# Reading a nanobody interface on enhancer of rudimentary homolog, mutation by mutation

The surface covered here is mostly β-strand, a mix of greasy and aromatic side chains with a few charged and polar groups around them. It belongs to enhancer of rudimentary homolog (ERH), a small, highly conserved protein, and the binder is a nanobody. Everything below, structures and binding effects alike, is a computed estimate, not a measurement, and would need experiments to confirm it.

Target sequence: MSHTILLVQPTKRPEGRTYADYESVNECMEGICKMYEEHLKRMDHISPSITYGISQLFDFIDDLADLSCLVYRADIQTYQPYDKDWIKEKIYVLLCWQAQQARK

Starting nanobody: QVQLVESGGGLVQAGGSLRLSCVVSGSSSGFVYMGWYRQAPGKQRELVAAISSLGFTYYVDSVKGRFTISKDNAKKTVYLQMNSLKPEDTADYFCNLYALGDDGINVWGQGTQVTVSS

Residues are numbered sequentially along each chain, so the nanobody numbers do not follow an antibody scheme.

In the starting model, CDR2 lay over one part of the target: Phe56 sat against target Leu7, Val8 and Arg17, while Tyr58 hydrogen-bonded to target Asp21. CDR3 covered the stretch from target Thr78 to Tyr82, mainly through Tyr98 and Leu100. Between them, CDR1 Tyr33 touched target Leu7, Leu70 and Pro81 and hydrogen-bonded to Ser68. Framework residues Tyr37, Leu47, Lys64 and Trp108 added contacts around the edges. Each step below was compared with the best design so far, called the reference.

## Step 1: G55D

G55D, in CDR2, is predicted to bind more tightly than the starting design, and it became the reference. Gly55 used its backbone to hydrogen-bond to target Arg17, and Asp55 kept that bond. The one listed loss was packing between Tyr58 and target Asp21, although their hydrogen bond remained. A likely reason for the gain is charge: an acidic side chain now sat near a basic target residue, though the model showed no direct salt bridge.

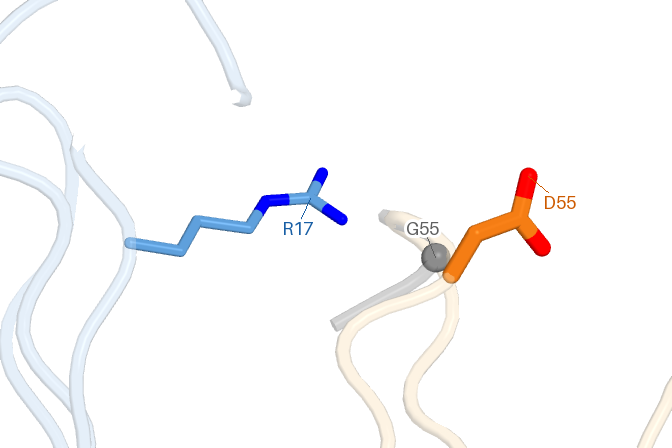
Close-up of G55D with target Arg17; the old side chain is gray, the new one orange and the target's residues blue. These views use one predicted model apiece and draw its polar contacts as dashes; a bond that most other predictions lack is treated as absent in the text.

## Step 2: Y98N

The next mutation, Y98N in CDR3, outperformed the reference in silico and was carried forward. Tyr98 had lain against target Thr78, Tyr79, Gln80 and Pro81, with a hydrogen bond to Gln80. Asn98 touched less surface, keeping only Pro81 as a packing partner, but hydrogen-bonded to Thr78 and to the backbone of Tyr79. Nearby, the backbones of Ala99 and Gly101 gained hydrogen bonds to target Gln80, and Gly101 also paired backbone to backbone with Pro81. Perhaps the smaller polar side chain let the loop sit closer to this strand.

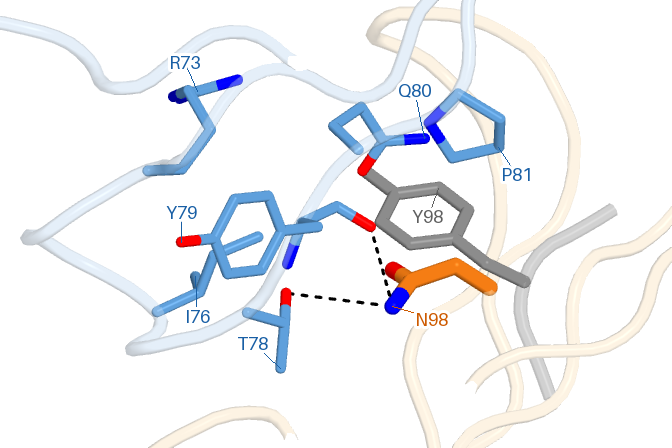
Close-up of Y98N with target Arg73, Ile76, Thr78, Tyr79, Gln80 and Pro81.

## Step 3: Y59E/N98Q

Y59E/N98Q, a CDR2 and CDR3 pair, is predicted to bind much more weakly, so the reference stayed put. In the reference, Tyr59 hydrogen-bonded to target Tyr19 through its backbone, and Asn98 held the contacts described in step 2. The double mutant gave no reliable interface, so its new contacts cannot be read. Gln98 keeps the amide but is longer, and Glu59 brings a negative charge; either might have been harmful, and the pair does not say which.

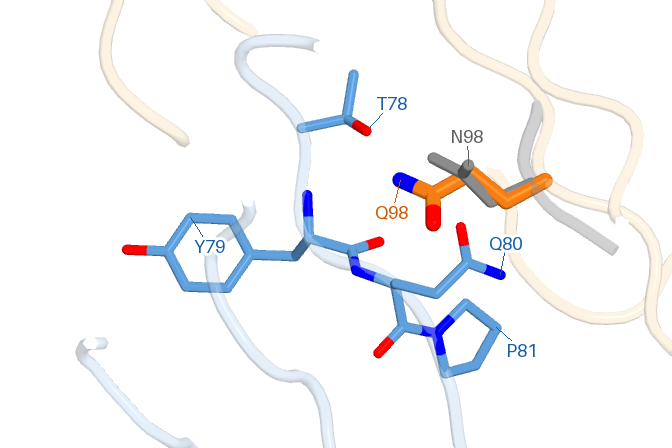
Close-up of N98Q, laid onto the earlier design's pose, with target Thr78, Tyr79, Gln80 and Pro81.

## Step 4: F56T

F56T is predicted to impair binding severely and was dropped. Phe56, in CDR2, rested on target Leu7, Val8 and Arg17. With Thr56 the model no longer settled on a trustworthy arrangement. The probable cause is the loss of a large aromatic surface, which a small, partly polar side chain cannot replace against Leu7 and Val8.

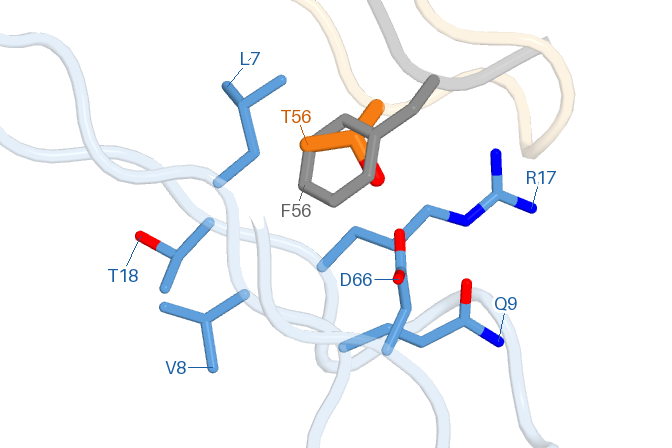
Close-up of F56T with target Leu7, Val8, Gln9, Arg17, Thr18 and Asp66.

## Step 5: Y59F

Y59F probably binds worse, according to the prediction, though the call was not a firm one; the reference was kept. This CDR2 mutation removes only a hydroxyl. Residue 59 hydrogen-bonded to target Tyr19 through its backbone both before and after. What disappeared was next door: the hydrogen bond from Tyr58 to target Asp21. That loss may account for the drop, but the contacts do not show why changing residue 59 would cause it.

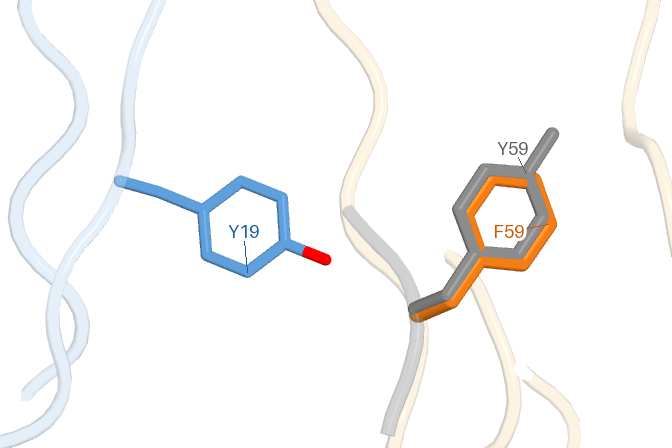
Close-up of Y59F with target Tyr19.

## Step 6: L54Y

With L54Y, also in CDR2, binding is predicted to be far weaker, and the reference was unchanged. Leu54 offered its backbone to target Arg17, and Tyr54 did the same, so that bond cannot explain the result. The losses were in CDR3, where Asn98 no longer hydrogen-bonded to target Thr78 and Asp102 no longer packed against Tyr82. The bulk of Tyr54 may have shifted how the binder sat.

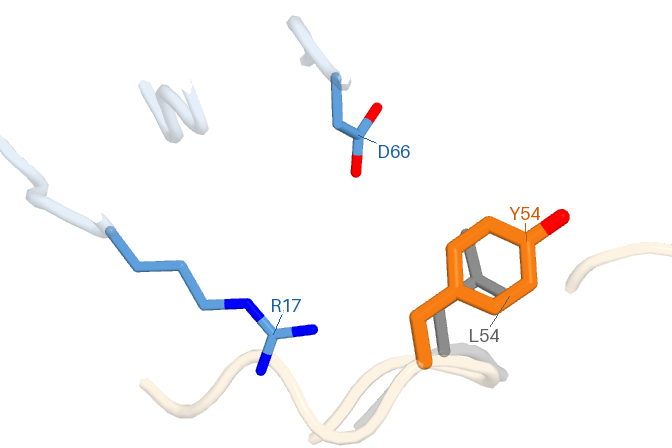
Close-up of L54Y with target Arg17 and Asp66.

## Step 7: L100Y

L100Y, in CDR3, is predicted to improve binding and became the new reference. Leu100 had nestled against target Pro81, Tyr82 and Asp83, and Tyr100 contacted the same three residues. Val32 in CDR1 picked up a contact with Pro81, while Asn98 gave up its hydrogen bond to Thr78. An aromatic ring probably suits a surface made of a proline and a tyrosine better than leucine does.

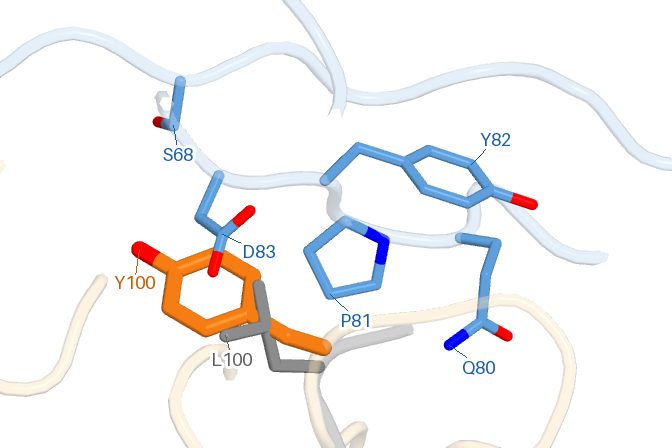
Close-up of L100Y with target Ser68, Gln80, Pro81, Tyr82 and Asp83.

## Step 8: A50Q/A99R

A50Q/A99R, joining CDR2 and CDR3, underperformed the reference by a wide margin in silico and was not kept. Ala50 had made only a marginal contact with target Leu70, while Ala99 hydrogen-bonded to Gln80 through its backbone. The mutant's interface could not be modelled dependably. Both replacements are much larger than alanine, so crowding is a fair guess, but the two effects cannot be separated.

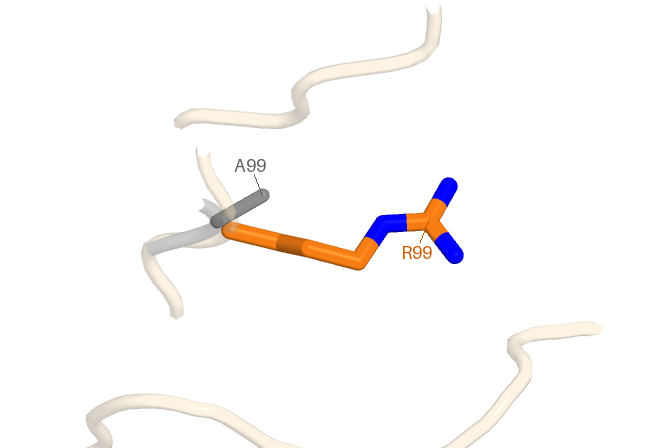
Close-up of A99R, laid onto the earlier design's pose, with no target residue close enough to be drawn.

## Step 9: V32I/T57S

V32I/T57S is predicted to bind worse, and the reference stood. In CDR1, Val32 had leaned on target Pro81, a contact that Ile32 did not reliably keep. In CDR2, Thr57 had lightly brushed Leu7 and Tyr19, and Ser57 reached only Tyr19. Losing the Pro81 contact may have mattered more, but both mutations came together and neither can be blamed alone.

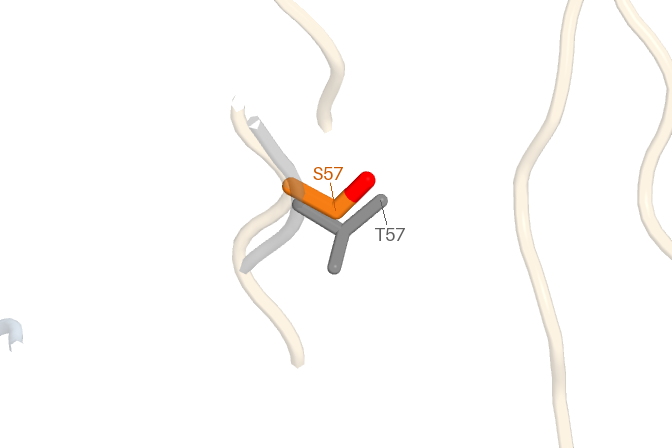
Close-up of T57S, with no target residue close enough to be drawn.

## Step 10: V32A/L54G

Next came V32A/L54G, which is predicted to bind better than the reference and replaced it. Ala32 still touched target Pro81 despite being smaller than valine. Gly54 still hydrogen-bonded to Arg17 through its backbone, as Leu54 had. The listed contacts therefore do not explain the gain. Trimming bulk at these two positions may have eased the fit, though the share of each mutation is unknown.

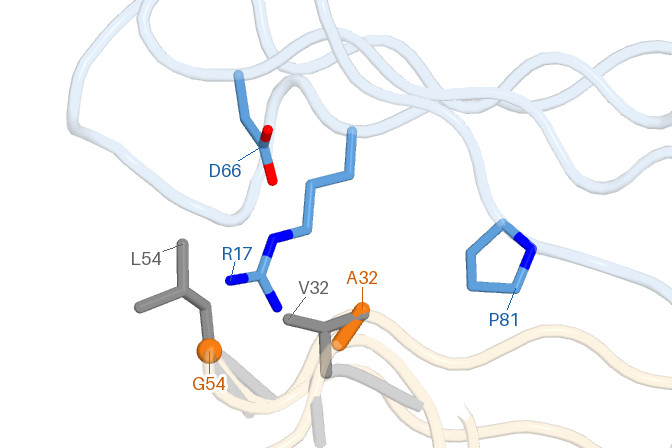
Close-up of L54G and V32A with target Arg17, Asp66 and Pro81.

## Step 11: S52T

S52T, in CDR2, is predicted to impair binding strongly, leaving the reference in place. Ser52 had no lasting contact with the target, and Thr52 only grazed Leu7. Tyr33 changed more: it exchanged its hydrogen bond to Ser68 for one to the backbone of Tyr79, and also packed against Tyr79. Phe56 gained a contact with Thr18. The extra methyl group may have displaced Tyr33, but these contacts do not account for so large a penalty.

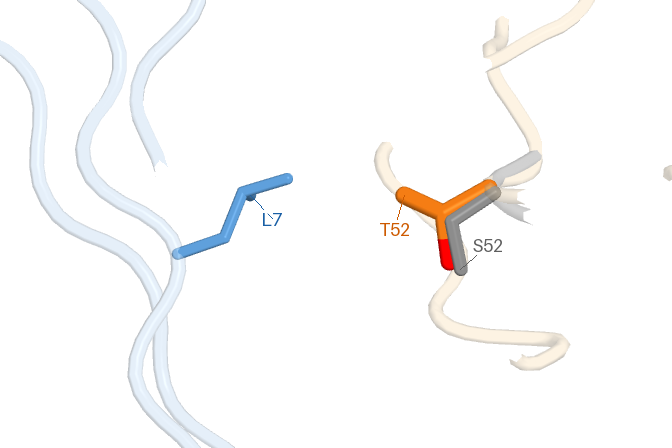
Close-up of S52T with target Leu7.

## Step 12: G104Y

G104Y, in CDR3, is predicted to bind far more weakly, so it was set aside. Gly104 made just a faint contact with target Gln80. Putting tyrosine there left the modelled interface too uncertain to interpret. A large ring in place of no side chain at all could well have disturbed the loop.

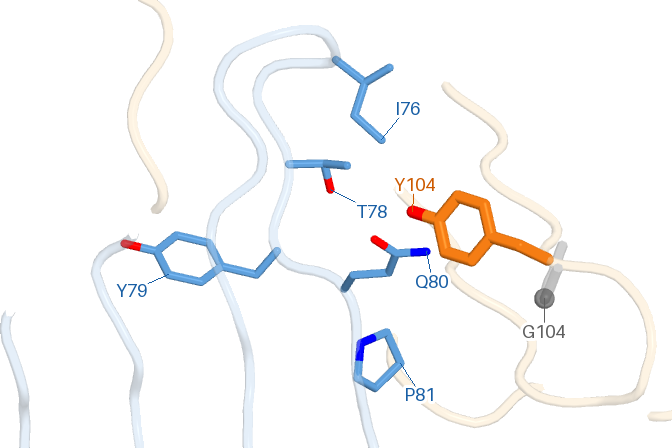
Close-up of G104Y with target Ile76, Thr78, Tyr79, Gln80 and Pro81.

## Step 13: F56V/Y100E

F56V/Y100E fared much worse than the reference in silico and was rejected. Phe56 had covered target Leu7, Val8 and Arg17 from CDR2, and Tyr100 had covered Pro81, Tyr82 and Asp83 from CDR3. No dependable contacts were available for the mutant. Two aromatic rings were lost at once, and Glu100 would also bring a negative charge towards Asp83, so the damage cannot be assigned to one position.

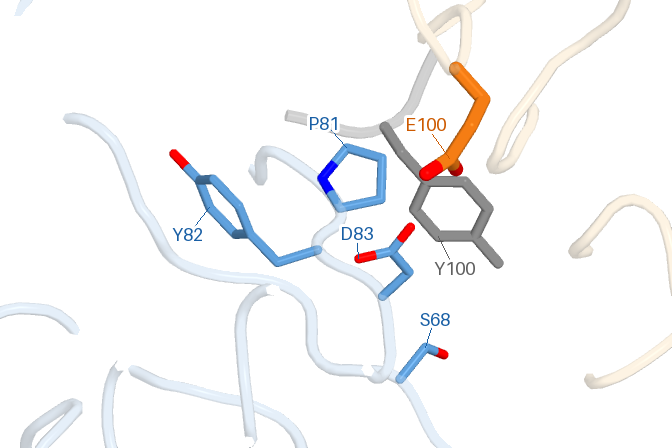
Close-up of Y100E, laid onto the earlier design's pose, with target Ser68, Pro81, Tyr82 and Asp83.

## Step 14: F56D

F56D is predicted to bind very much worse, and the reference did not change. The same Phe56 contacts with target Leu7, Val8 and Arg17 were at stake, and again the mutant's placement was unreliable. Aspartate might have paired with Arg17, but a charged side chain is a poor match for Leu7 and Val8, which is the likelier explanation.

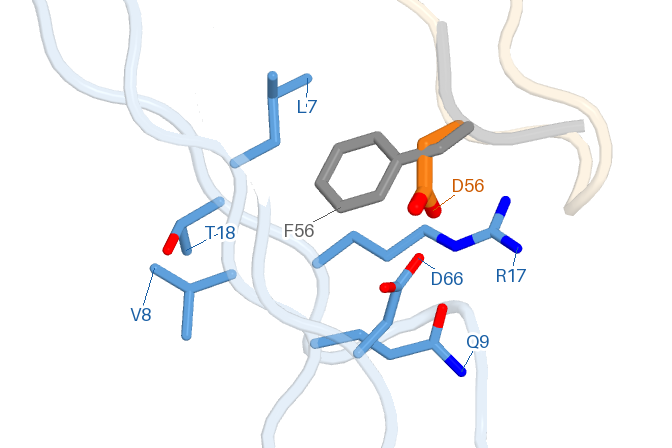
Close-up of F56D, laid onto the earlier design's pose, with target Leu7, Val8, Gln9, Arg17, Thr18 and Asp66.

## Step 15: N98S/A99T

N98S/A99T, two neighbors in CDR3, is predicted to bind more tightly and took over as the reference. Ser98 kept the contact with target Pro81 that Asn98 had made, and Thr99 kept the backbone hydrogen bond to Gln80. The new feature was Asn106, also in CDR3, which now hydrogen-bonded to Gln80. That extra bond may explain the gain, but which of the two mutations brought it about is unclear.

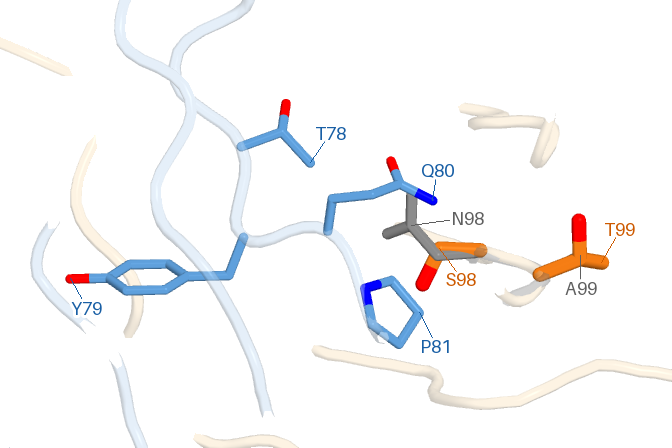
Close-up of N98S and A99T with target Thr78, Tyr79, Gln80 and Pro81.

## Step 16: F56W

F56W is predicted to bind worse than the reference, which was retained. Trp56 still lay on target Leu7 and Arg17 and reached Thr18, but no longer packed against Val8. Aromatic character was preserved, so the larger size of tryptophan is the probable problem.

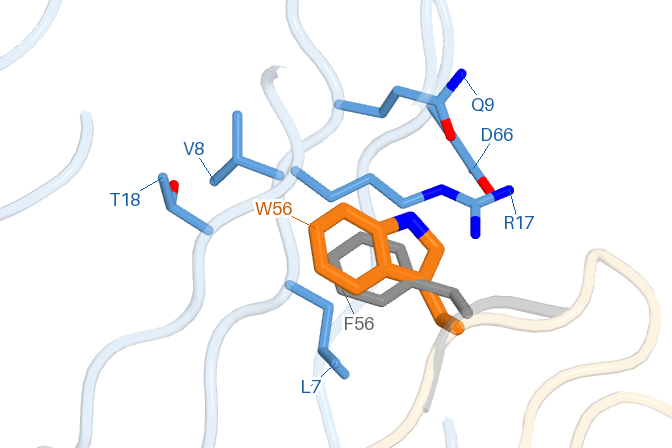
Close-up of F56W with target Leu7, Val8, Gln9, Arg17, Thr18 and Asp66.

## Step 17: G104Y

G104Y, now tried on the newer reference, is predicted to weaken binding, and it was not adopted. This time the contacts could be read: Tyr104 lay against target Ile76 and Gln80, where Gly104 had only skimmed Gln80. In exchange, Asn106 lost its hydrogen bond to Gln80. The added ring contacts apparently did not repay that loss.

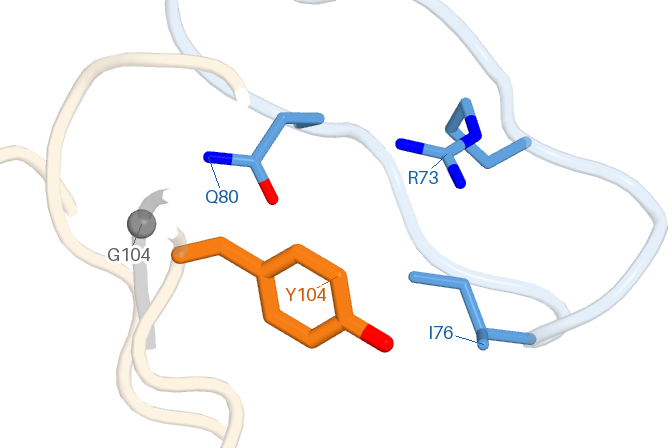
Close-up of G104Y with target Arg73, Ile76 and Gln80.

## Step 18: Y59L

Y59L, in CDR2, is predicted to leave binding essentially unchanged, and the reference was kept. Tyr59 and Leu59 each made only a slight contact with target Tyr19. With so little interaction at stake, a neutral result is unsurprising.

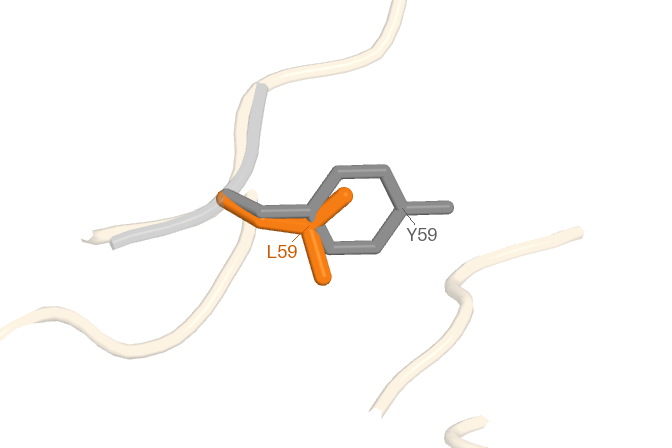
Close-up of Y59L, with no target residue close enough to be drawn.

## Step 19: D102E

D102E, in CDR3, came out level with the reference in silico and was not carried forward. Asp102 hydrogen-bonded to target Tyr82 and packed against it, and Glu102 did both. The longer acid also formed a salt bridge with target Arg73, and Tyr100 gained a contact with Ser68. On paper that looks like an improvement, yet no net gain was predicted, and the contacts do not say why.

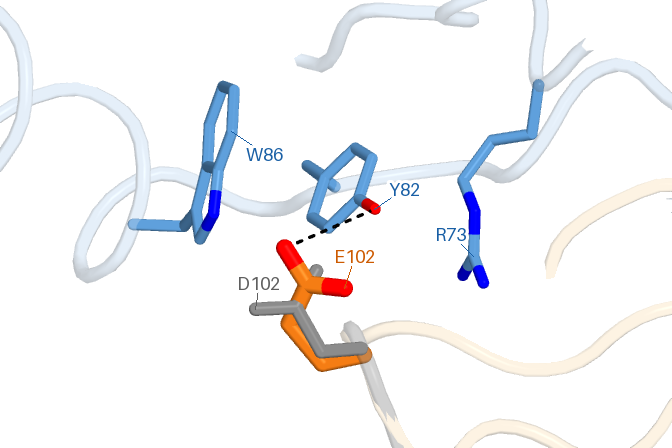
Close-up of D102E with target Arg73, Tyr82 and Trp86.

## The final design

The best design was the one reached at step 15, carrying V32A, L54G, G55D, Y98S, A99T and L100Y relative to the start. It is predicted to bind far better than the starting nanobody, with a confidently modelled interface.

Final nanobody: QVQLVESGGGLVQAGGSLRLSCVVSGSSSGFAYMGWYRQAPGKQRELVAAISSGDFTYYVDSVKGRFTISKDNAKKTVYLQMNSLKPEDTADYFCNLSTYGDDGINVWGQGTQVTVSS

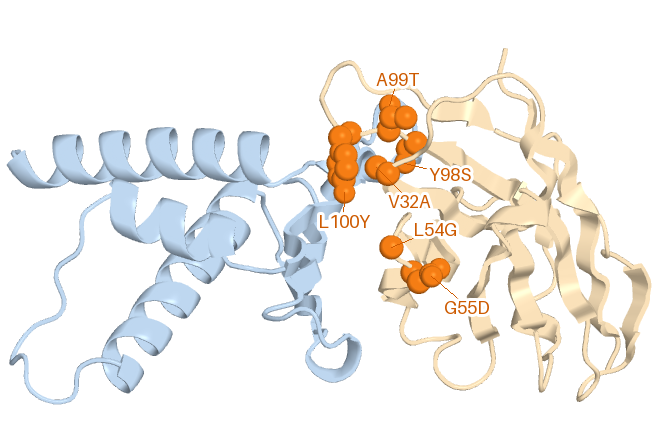
The whole final complex, with the target in pale blue, the binder in pale orange and the side chains that differ from the start shown as orange spheres.

## What this target wants from a binder

The predictions favor a phenylalanine at binder position 56, over target Leu7, Val8 and Arg17. Threonine and aspartate there were far worse, tryptophan was worse, and valine failed in a pair. The advice is to keep the ring and avoid polar, charged or oversized replacements.

At position 100, facing target Pro81, Tyr82 and Asp83, they favor tyrosine over leucine. Glutamate looks risky there, though it was tested only alongside F56V.

Along target Thr78 to Pro81, they favor small side chains and backbone hydrogen bonds. At position 98 asparagine beat tyrosine, and serine did well together with A99T; glutamine and, at 99, arginine appeared only in failed pairs. Glycine is the safer choice at 104, since tyrosine lost twice.

Near target Arg17, they favor aspartate at 55 and a compact residue at 54, where tyrosine was harmful and glycine succeeded alongside V32A. Serine is best left alone at 52. Position 59 tolerated leucine, so it seems a poor place to look for gains.

Tyr33, Tyr37, Tyr58 and Lys64 hydrogen-bond to the target in the final model but were never mutated, so their importance is inferred from contacts alone.